How does a binder grip a surface made largely of loops, where greasy side chains lie among threonines, an aspartate and exposed backbone, with an arginine off on a helix? It has to cover the nonpolar groups without leaving the polar ones stranded. That is the problem posed by our target, a MoaD/ThiS family protein from Thermomonas, and our binder is a nanobody. Every structure and outcome here is a computational prediction, and none comes from an assay.

Here is the target: MNITLQLFGRFRDFADAPELHLELPGVTTTAEFRAGFEAWARAHWPDAAIALLQASAIATDTTLLHPRTPLPADGRLALLPPVSGG

And here is the starting nanobody: QVQLQESGGGLVQAGGSLRLSCAASGRIFSRNSMGWFRQAPGKEREFVAAVKWSDGSTYYADSVKGRFTISRDNAKNTVFLQMNSLKPEDTAVYYCAGTSDNTLGPHEQMYDYWGKGTQVTVSS

Predicted structure:
């Protein structure tokens, strides 16, 4: 499945662009996406980013996604770091 | 950096109205969005409304549609929230927020600039 992942906050520090374009075969749910993306991130991002990812939510531009929710058909996701106070 | 300052909060009776203002200092790019969030005691901060700076398009939380109107004044670098038909459930600290990109949406993480908040209290 082809995914466009929009990055926010500190995640923008780990990529050259505000979006990542990923192909993750066999991924249909948000939980499957998280697992596949985490494996990708362990290969491409520093350990600090992995800790941040584990504390982060997967969403569309309007809606937080439950782990069992099917991915949107357009493959457009947002990676939302935990909120900070400032 | 952009700094945001809210004003217009206060005490009002149920059914009443208030108008909040948010003055922005610094540069606002045409693609930025500005919005309002609120936080009641013991609850998570929730999205209220947002407006895209460039064309004035808006996005509202379901709980405020039809009662609240967000608007902006480009000449004054100011965003407004007109709150009508206020209910005790609207009692919260209201925060102004701004994005640094062209996103218009309800997620807090989309917003990079935040004000200090203004208290709105709606008595029954």
């Amino acid at each position: 499945m082809n995914i466009t992942l929009q990055l926010f906050g500190r995640f923008r520090d780990f990529a050259d662009a505000p979006e990542l374009h990923l192909e993750l075969p066999g991924v249909t749910t948000t939980a499957e996406f998280r697992a596949g993306f985490e494996a990708w991130a362990r290969a491409h991002w520093p350990d600090a980013a992995i800790a941040l990812l584990q504390a982060s939510a997967i969403a569309t531009d309007t809606t937080l996604l439950h782990p069992r929710t099917p991915l949107p058909a357009d493959g457009r996701l947002a990676l939302l770091p935990p909120v900070s106070g400032g | 950096q952009v700094q945001l300052q809210e004003s217009g909060g206060g005490l009002v009776q149920a059914g009443g109205s208030l108008r909040l203002s948010c003055a922005a200092s610094g540069r606002i790019f045409s693609r930025n969005s500005m919005g309002w969030f609120r936080q009641a005691p013991g609850k998570e901060r929730e999205f209220v409304a947002a407006v895209k700076w460039s064309d004035g398009s808006t996005y509202y939380a379901d709980s405020v549609k039809g009662r609240f109107t967000i608007s902006r004044d480009n000449a004054k670098n100011t965003v407004f929230l007109q709150m009508n038909s206020l209910k005790p459930e609207d009692t919260a600290v209201y925060y102004c927020a701004g994005t640094s990109d062209n996103t218009l949406g309800p997620h807090e993480q989309m917003y990079d600039y935040w004000g200090k908040g203004t208290q709105v209290t709606v008595s029954s």

We number both chains sequentially, so these are not standard antibody positions. At the outset, nearly all the contacts come from the binder's CDR3. Its His107 lies against target residues Ala59, Asp61 to Leu64, and Leu80, while its Glu108, Gln109 and Met110 together cover the target's Phe8, Leu80, Pro81 and Val83. Its Asp101 and Asp112 form salt bridges with the target's Arg12. At each step a script makes substitutions in the best design so far, which we call the parent.

We begin in CDR3. If Ser100→Ile and Asp101→Tyr are made, the binder is predicted to bind worse than the parent. Ser100 only grazes the target's Arg12, but Asp101 pairs with it, and tyrosine has no negative charge to offer. The variant has no reliable modelled pose, so we cannot read its new contacts. The lost salt bridge is a plausible cause, though the isoleucine could contribute too.

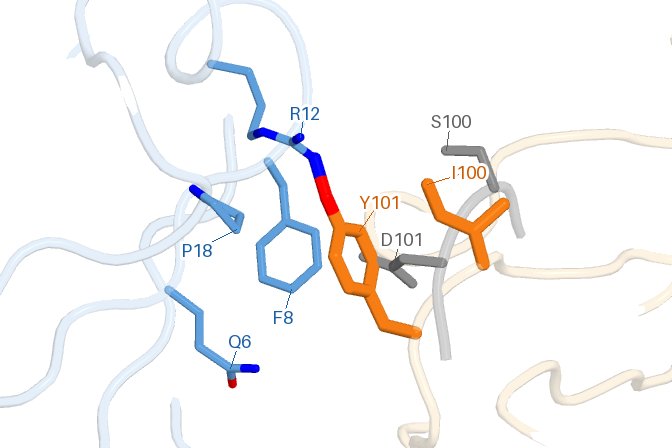
Asp101→Tyr and Ser100→Ile are shown with the target's Gln6, Phe8, Arg12 and Pro18, with old side chains in gray, new ones in orange and target residues in blue. In every panel, a dashed line is a polar contact in that particular model; the discussion ignores those that don't recur across predictions.

After Tyr59→Arg in CDR2 and Glu108→Thr in CDR3, the binder is expected to hold on more loosely than the parent. The tyrosine rests on the target's Thr62 and the glutamate on its Val83. A short threonine may not reach that valine, but the complex is too uncertain to check, and this step cannot separate the two substitutions.

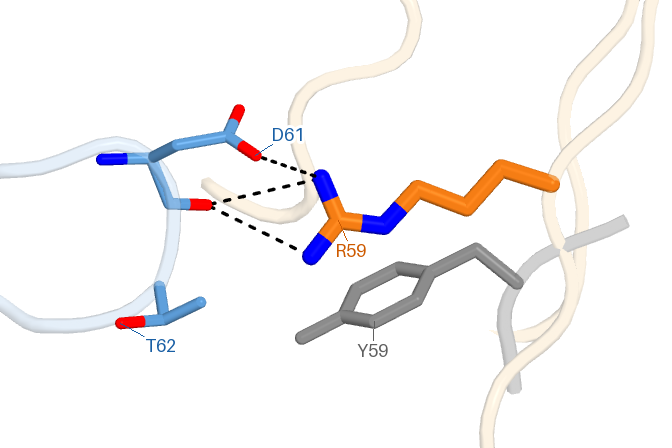
Tyr59→Arg is shown with the target's Asp61 and Thr62.

For Pro106→Asn with Gln109→Leu, the computed call is weakened binding. In the parent, Pro106 touches the target's Thr62. Gln109 lies along the target's Leu80, Pro81 and Val83, and hydrogen bonds to the backbone of that proline. Leucine might seem suited to such nonpolar neighbours, yet its side chain cannot make the bond. No dependable pose emerges, and either substitution could be responsible.

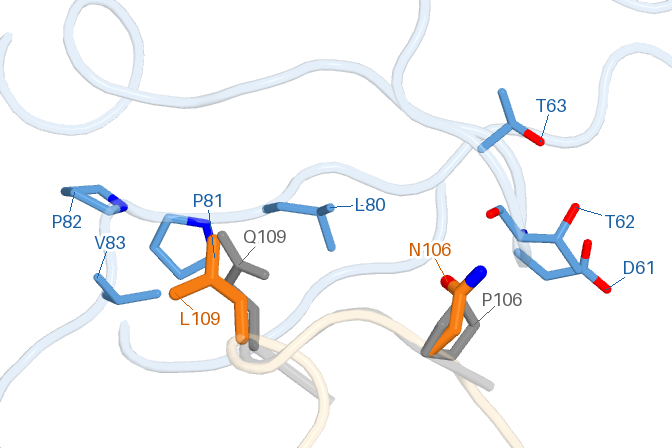
Gln109→Leu and Pro106→Asn are laid onto the parent's pose, near the target's Asp61, Thr62, Leu80, Pro81 and Val83.

Given Gln109→Glu alone, the model expects diminished binding, and it finds no convincing placement for the binder. Glutamate has almost the shape of glutamine, but it is charged and lacks the amide NH₂ that can donate to the backbone carbonyl of the target's Pro81. We can infer that shape is not enough here, and that the donor, the neutrality or both matter.

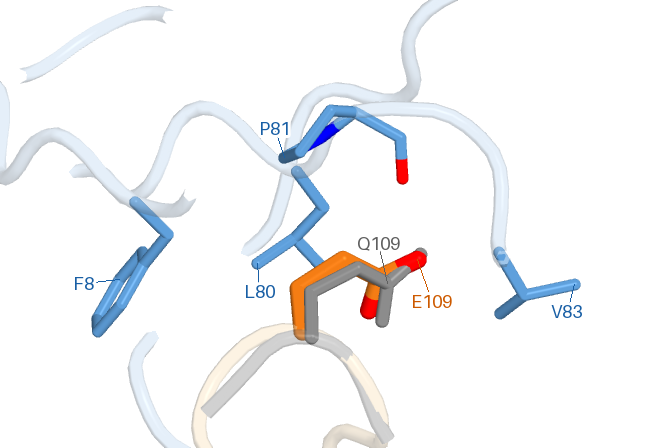
Gln109→Glu is laid onto the parent's pose, beside the target's Phe8, Leu80, Pro81 and Val83.

As long as Pro106→Tyr and Gln109→Met are included, the binder is predicted to underperform the parent. Methionine is long and flexible like glutamine, but it too lacks a donor for the target's Pro81. Tyrosine, meanwhile, puts a large ring where a compact proline meets the target's Thr62. With the pose unresolved, we cannot divide the cost between them.

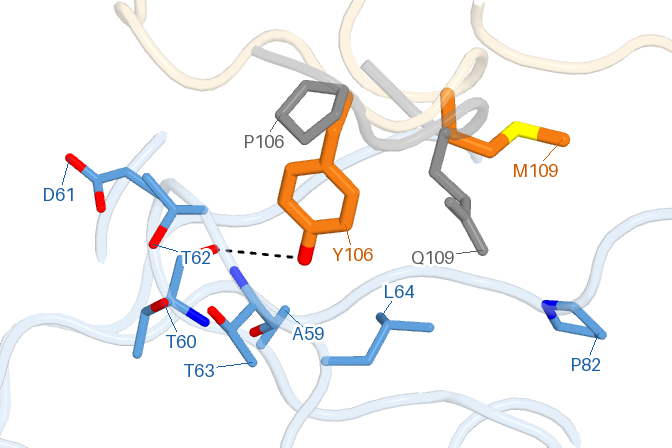
Gln109→Met and Pro106→Tyr are shown with the target's Ala59 to Leu64 and Pro82.

If we make Thr103→Leu and Gln109→Glu, predicted binding is worse than the parent's. Leucine removes the hydroxyl of a residue that hydrogen bonds to the target's Gln6, and glutamate again gives up the amide facing the target's Pro81. The binder has no well-defined position. Since the glutamate is unfavorable by itself, we learn little about the leucine.

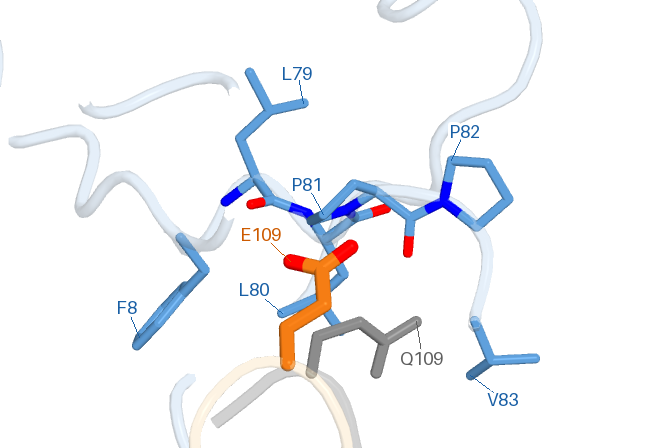
Gln109→Glu is laid onto the parent's pose, near the target's Phe8 and Leu79 to Val83.

After Ser100→Thr, the modelled grip is looser than the parent's. This adds just a methyl group to a residue that hardly meets the target's Arg12, yet the pose becomes unreliable. The contacts do not explain it, although branching next to the backbone might disturb the shape of CDR3.

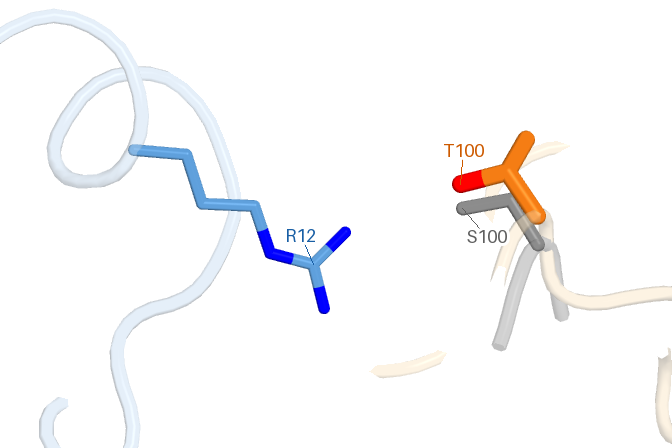
Ser100→Thr is shown with the target's Arg12.

With His107→Met, the prediction is weakened binding. The histidine ring nestles among the target's Ala59, Asp61, Thr62, Thr63, Leu64 and Leu80, and the residue hydrogen bonds to the backbone of the target's Thr60 and Thr63. Methionine offers neither a flat ring nor those polar nitrogens. Without a trustworthy pose, this step cannot tell us which is missed more.

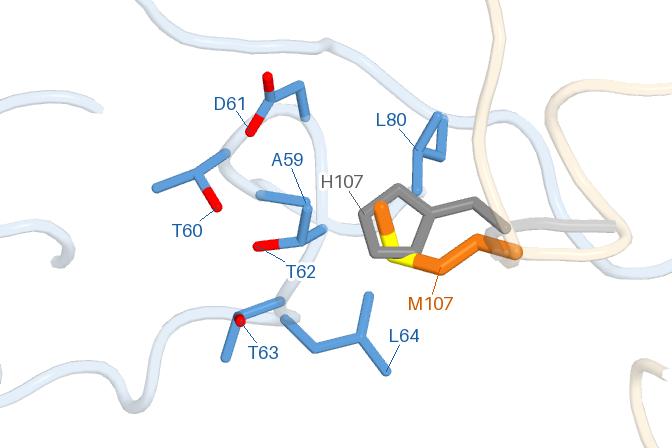
His107→Met is shown with the target's Ala59 to Leu64 and Leu80.

Given Ser33→Ala in CDR1 and Thr99→Asn in CDR3, we get diminished predicted binding and no settled complex. Neither original residue keeps a steady contact with the target, so any effect is presumably indirect, perhaps through how the binder's loops are supported. The unchanged starting design remains our parent.

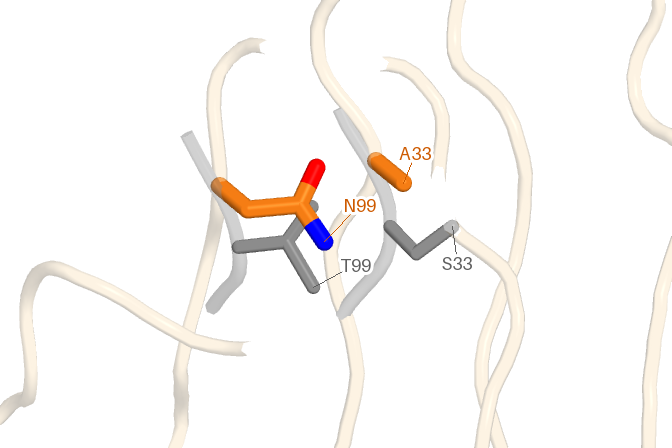
Ser33→Ala and Thr99→Asn are shown, with no target residue close enough to be drawn.

As long as Pro106→Val is included, the binder is predicted to outbind the parent by a wide margin. Valine keeps the contact with the target's Thr62 and adds a backbone-to-backbone hydrogen bond with the target's Asp61. Why might that be? Proline has no backbone NH and restricts the chain, so replacing it frees a donor and lets the loop adjust. Nearby, the binder's Met110 gains contact with the target's Leu80, while its His107 loses contact with the target's Thr62.

Asparagine and tyrosine also have a backbone NH, but each came with a substitution of the binder's Gln109, which may have masked any benefit. We carry Val106 forward in the new parent.

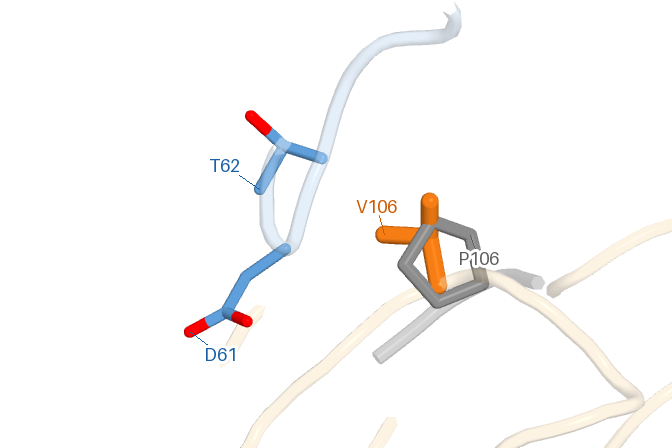
Pro106→Val is shown with the target's Asp61 and Thr62.

If Gly105→Leu is made, the binder is expected to bind far worse than this parent. The glycine only brushes the target's Asp61, and the leucine variant cannot be placed with confidence. Glycine takes up little room and allows backbone angles that other residues resist, so leucine may crowd the target or distort the loop right beside the new backbone bond.

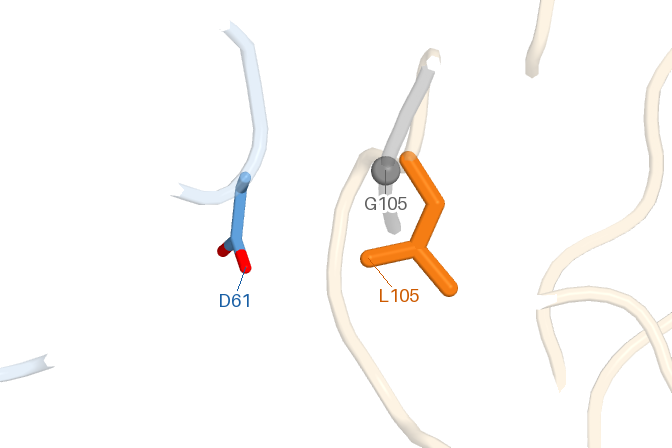
Gly105→Leu is shown with the target's Asp61.

After Gln109→Phe, the predicted hold is much looser than the parent's. An aromatic ring could in principle cover the target's Leu80, Pro81 and Val83, but no credible pose results. Like leucine, glutamate and methionine, phenylalanine has no side-chain donor for the backbone of that proline. That shared deficiency is the simplest reading, though bulk may add to it here.

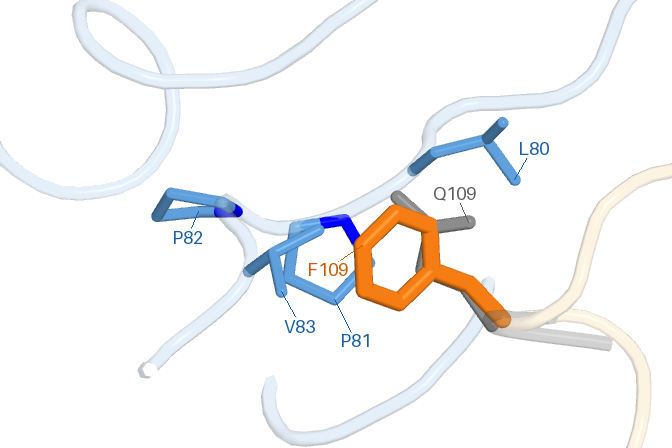
Gln109→Phe is shown with the target's Leu80 to Val83.

For Ser100→Asp with Val106→Pro, the computed verdict is greatly weakened binding. Ser100 has no steady target contact in this parent, whereas Val106 touches the target's Thr62 and bonds to its Asp61. Restoring proline undoes the earlier gain, which probably accounts for much of the loss. The pose is indeterminate, and the aspartate's share is unknown.

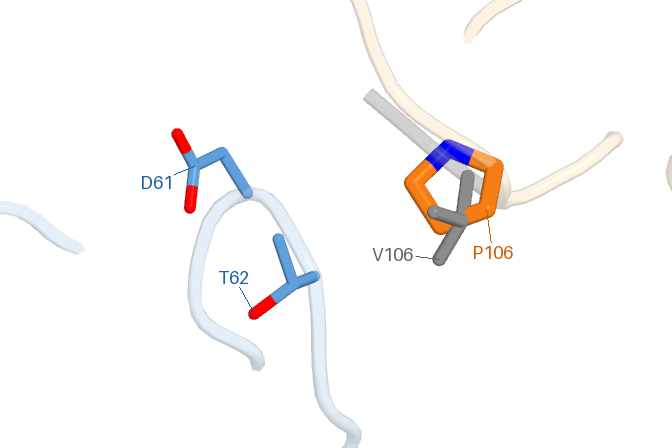
Val106→Pro is shown with the target's Asp61 and Thr62.

Given Tyr59→Arg and Thr99→Asn, the model expects improved binding. Where the tyrosine rested on the target's Thr62, the arginine only skims that residue and Asp61, and the binder's position 99 has no steady contact before or after. A positive charge near the target's aspartate could help, but no salt bridge appears, and the contacts leave the gain unexplained.

Notice that each of these substitutions appeared earlier in a losing pair, with a different partner and without Val106. A pair's result is therefore no verdict on either member. Both go forward into the parent.

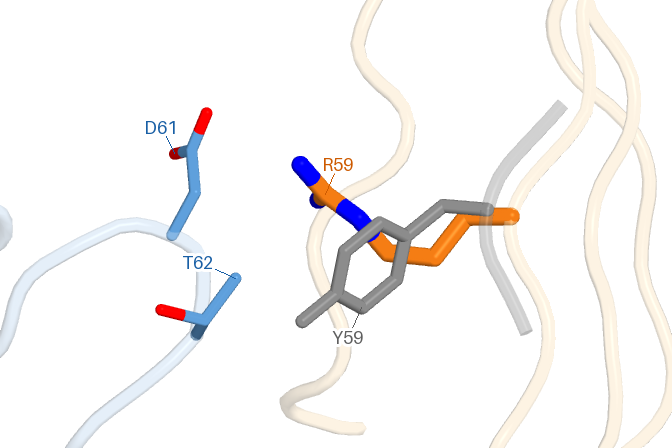
Tyr59→Arg is shown with the target's Asp61 and Thr62.

As long as His107→Phe and Asp112→Glu are included, the binder should, by prediction, outbind the parent. In this parent the histidine touches the target's Ala59, Thr63, Leu64 and Leu80 and bonds to the backbone of its Thr60. Phenylalanine gives up that bond, keeps those neighbours, and also reaches the target's Asp61 and Thr62. Glu112 preserves the salt bridge to the target's Arg12 with a longer arm, and the binder's Met110 picks up contact with the target's Asp61.

Set beside the methionine result, this suggests that a flat ring matters more at position 107 than hydrogen bonding does. Still, we cannot assign the gain to either substitution alone, and both are carried forward.

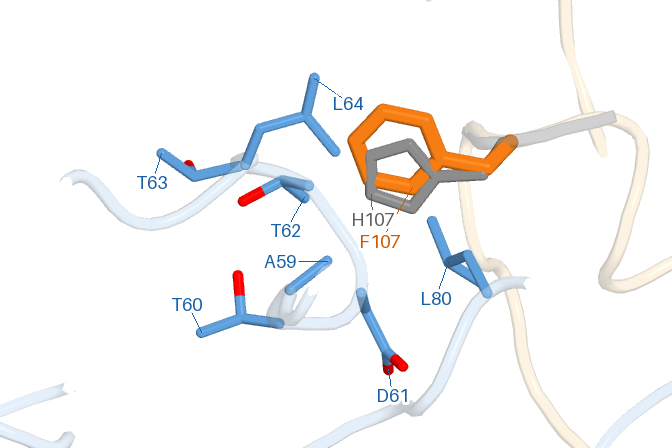
His107→Phe is shown with the target's Ala59 to Leu64 and Leu80.

If Thr103→Tyr and Phe107→Gln are made, predicted binding is far worse than the parent's. The binder's Thr103 by now hydrogen bonds to the target's Asp61, and a much longer tyrosine is unlikely to keep that geometry. Glutamine takes away the ring that lies against the target's Ala59, Leu64 and Leu80. Either could explain the result, and there is no firm pose to help us decide.

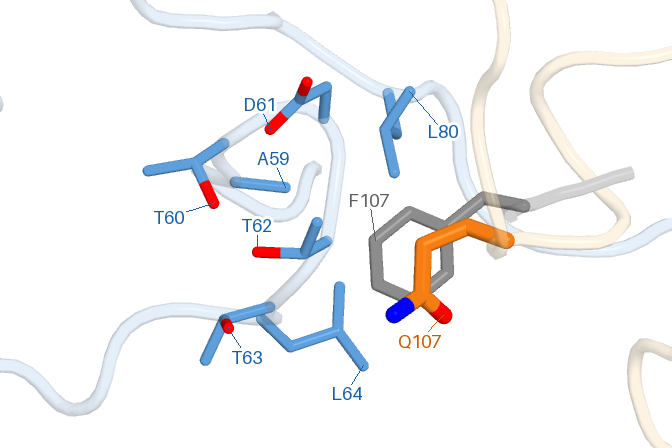
Phe107→Gln is shown with the target's Ala59 to Leu64 and Leu80.

The best design overall thus carries Tyr59→Arg, Thr99→Asn, Pro106→Val, His107→Phe and Asp112→Glu. It is predicted to bind far better than the start, and its interface is modelled with confidence.

Here is its sequence: QVQLQESGGGLVQAGGSLRLSCAASGRIFSRNSMGWFRQAPGKEREFVAAVKWSDGSTRYADSVKGRFTISRDNAKNTVFLQMNSLKPEDTAVYYCAGNSDNTLGVFEQMYEYWGKGTQVTVSS

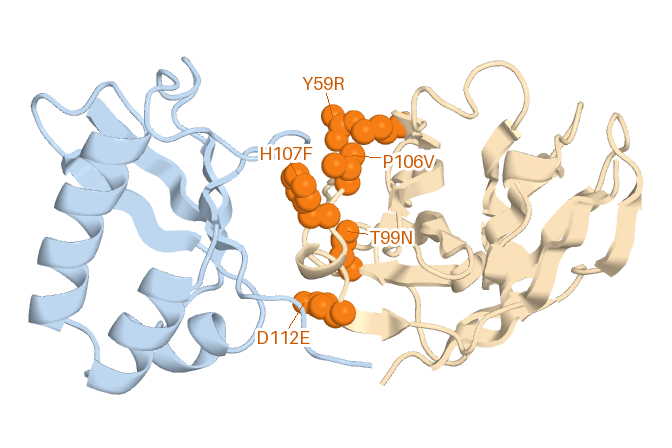
The whole final complex is shown with the target in pale blue, the binder in pale orange and the side chains that differ from the start as orange spheres.

So what does this target want? The predictions favor a CDR3 that meets the backbone of the target's Asp61, with valine rather than proline at binder position 106, glycine just before it, and a small hydrogen-bonding threonine at 103. They favor an aromatic ring at binder position 107, against the target's Ala59, Leu64 and Leu80, and glutamine at 109, a neutral donor for the backbone of the target's Pro81. The binder's Glu108 and Met110 complete the cover over the target's Val83, Phe8 and Leu80, while acidic side chains at 101 and 112 pair with its Arg12. The binder's Arg59 and Asn99 are favored together, for reasons that remain unclear.

The predictions argue against bulk at binder position 105, branching at 100, a flexible chain in place of the ring at 107, and an acidic or purely nonpolar side chain at 109. Even where this surface looks greasy, they favor a binder that keeps partners for the target's backbone.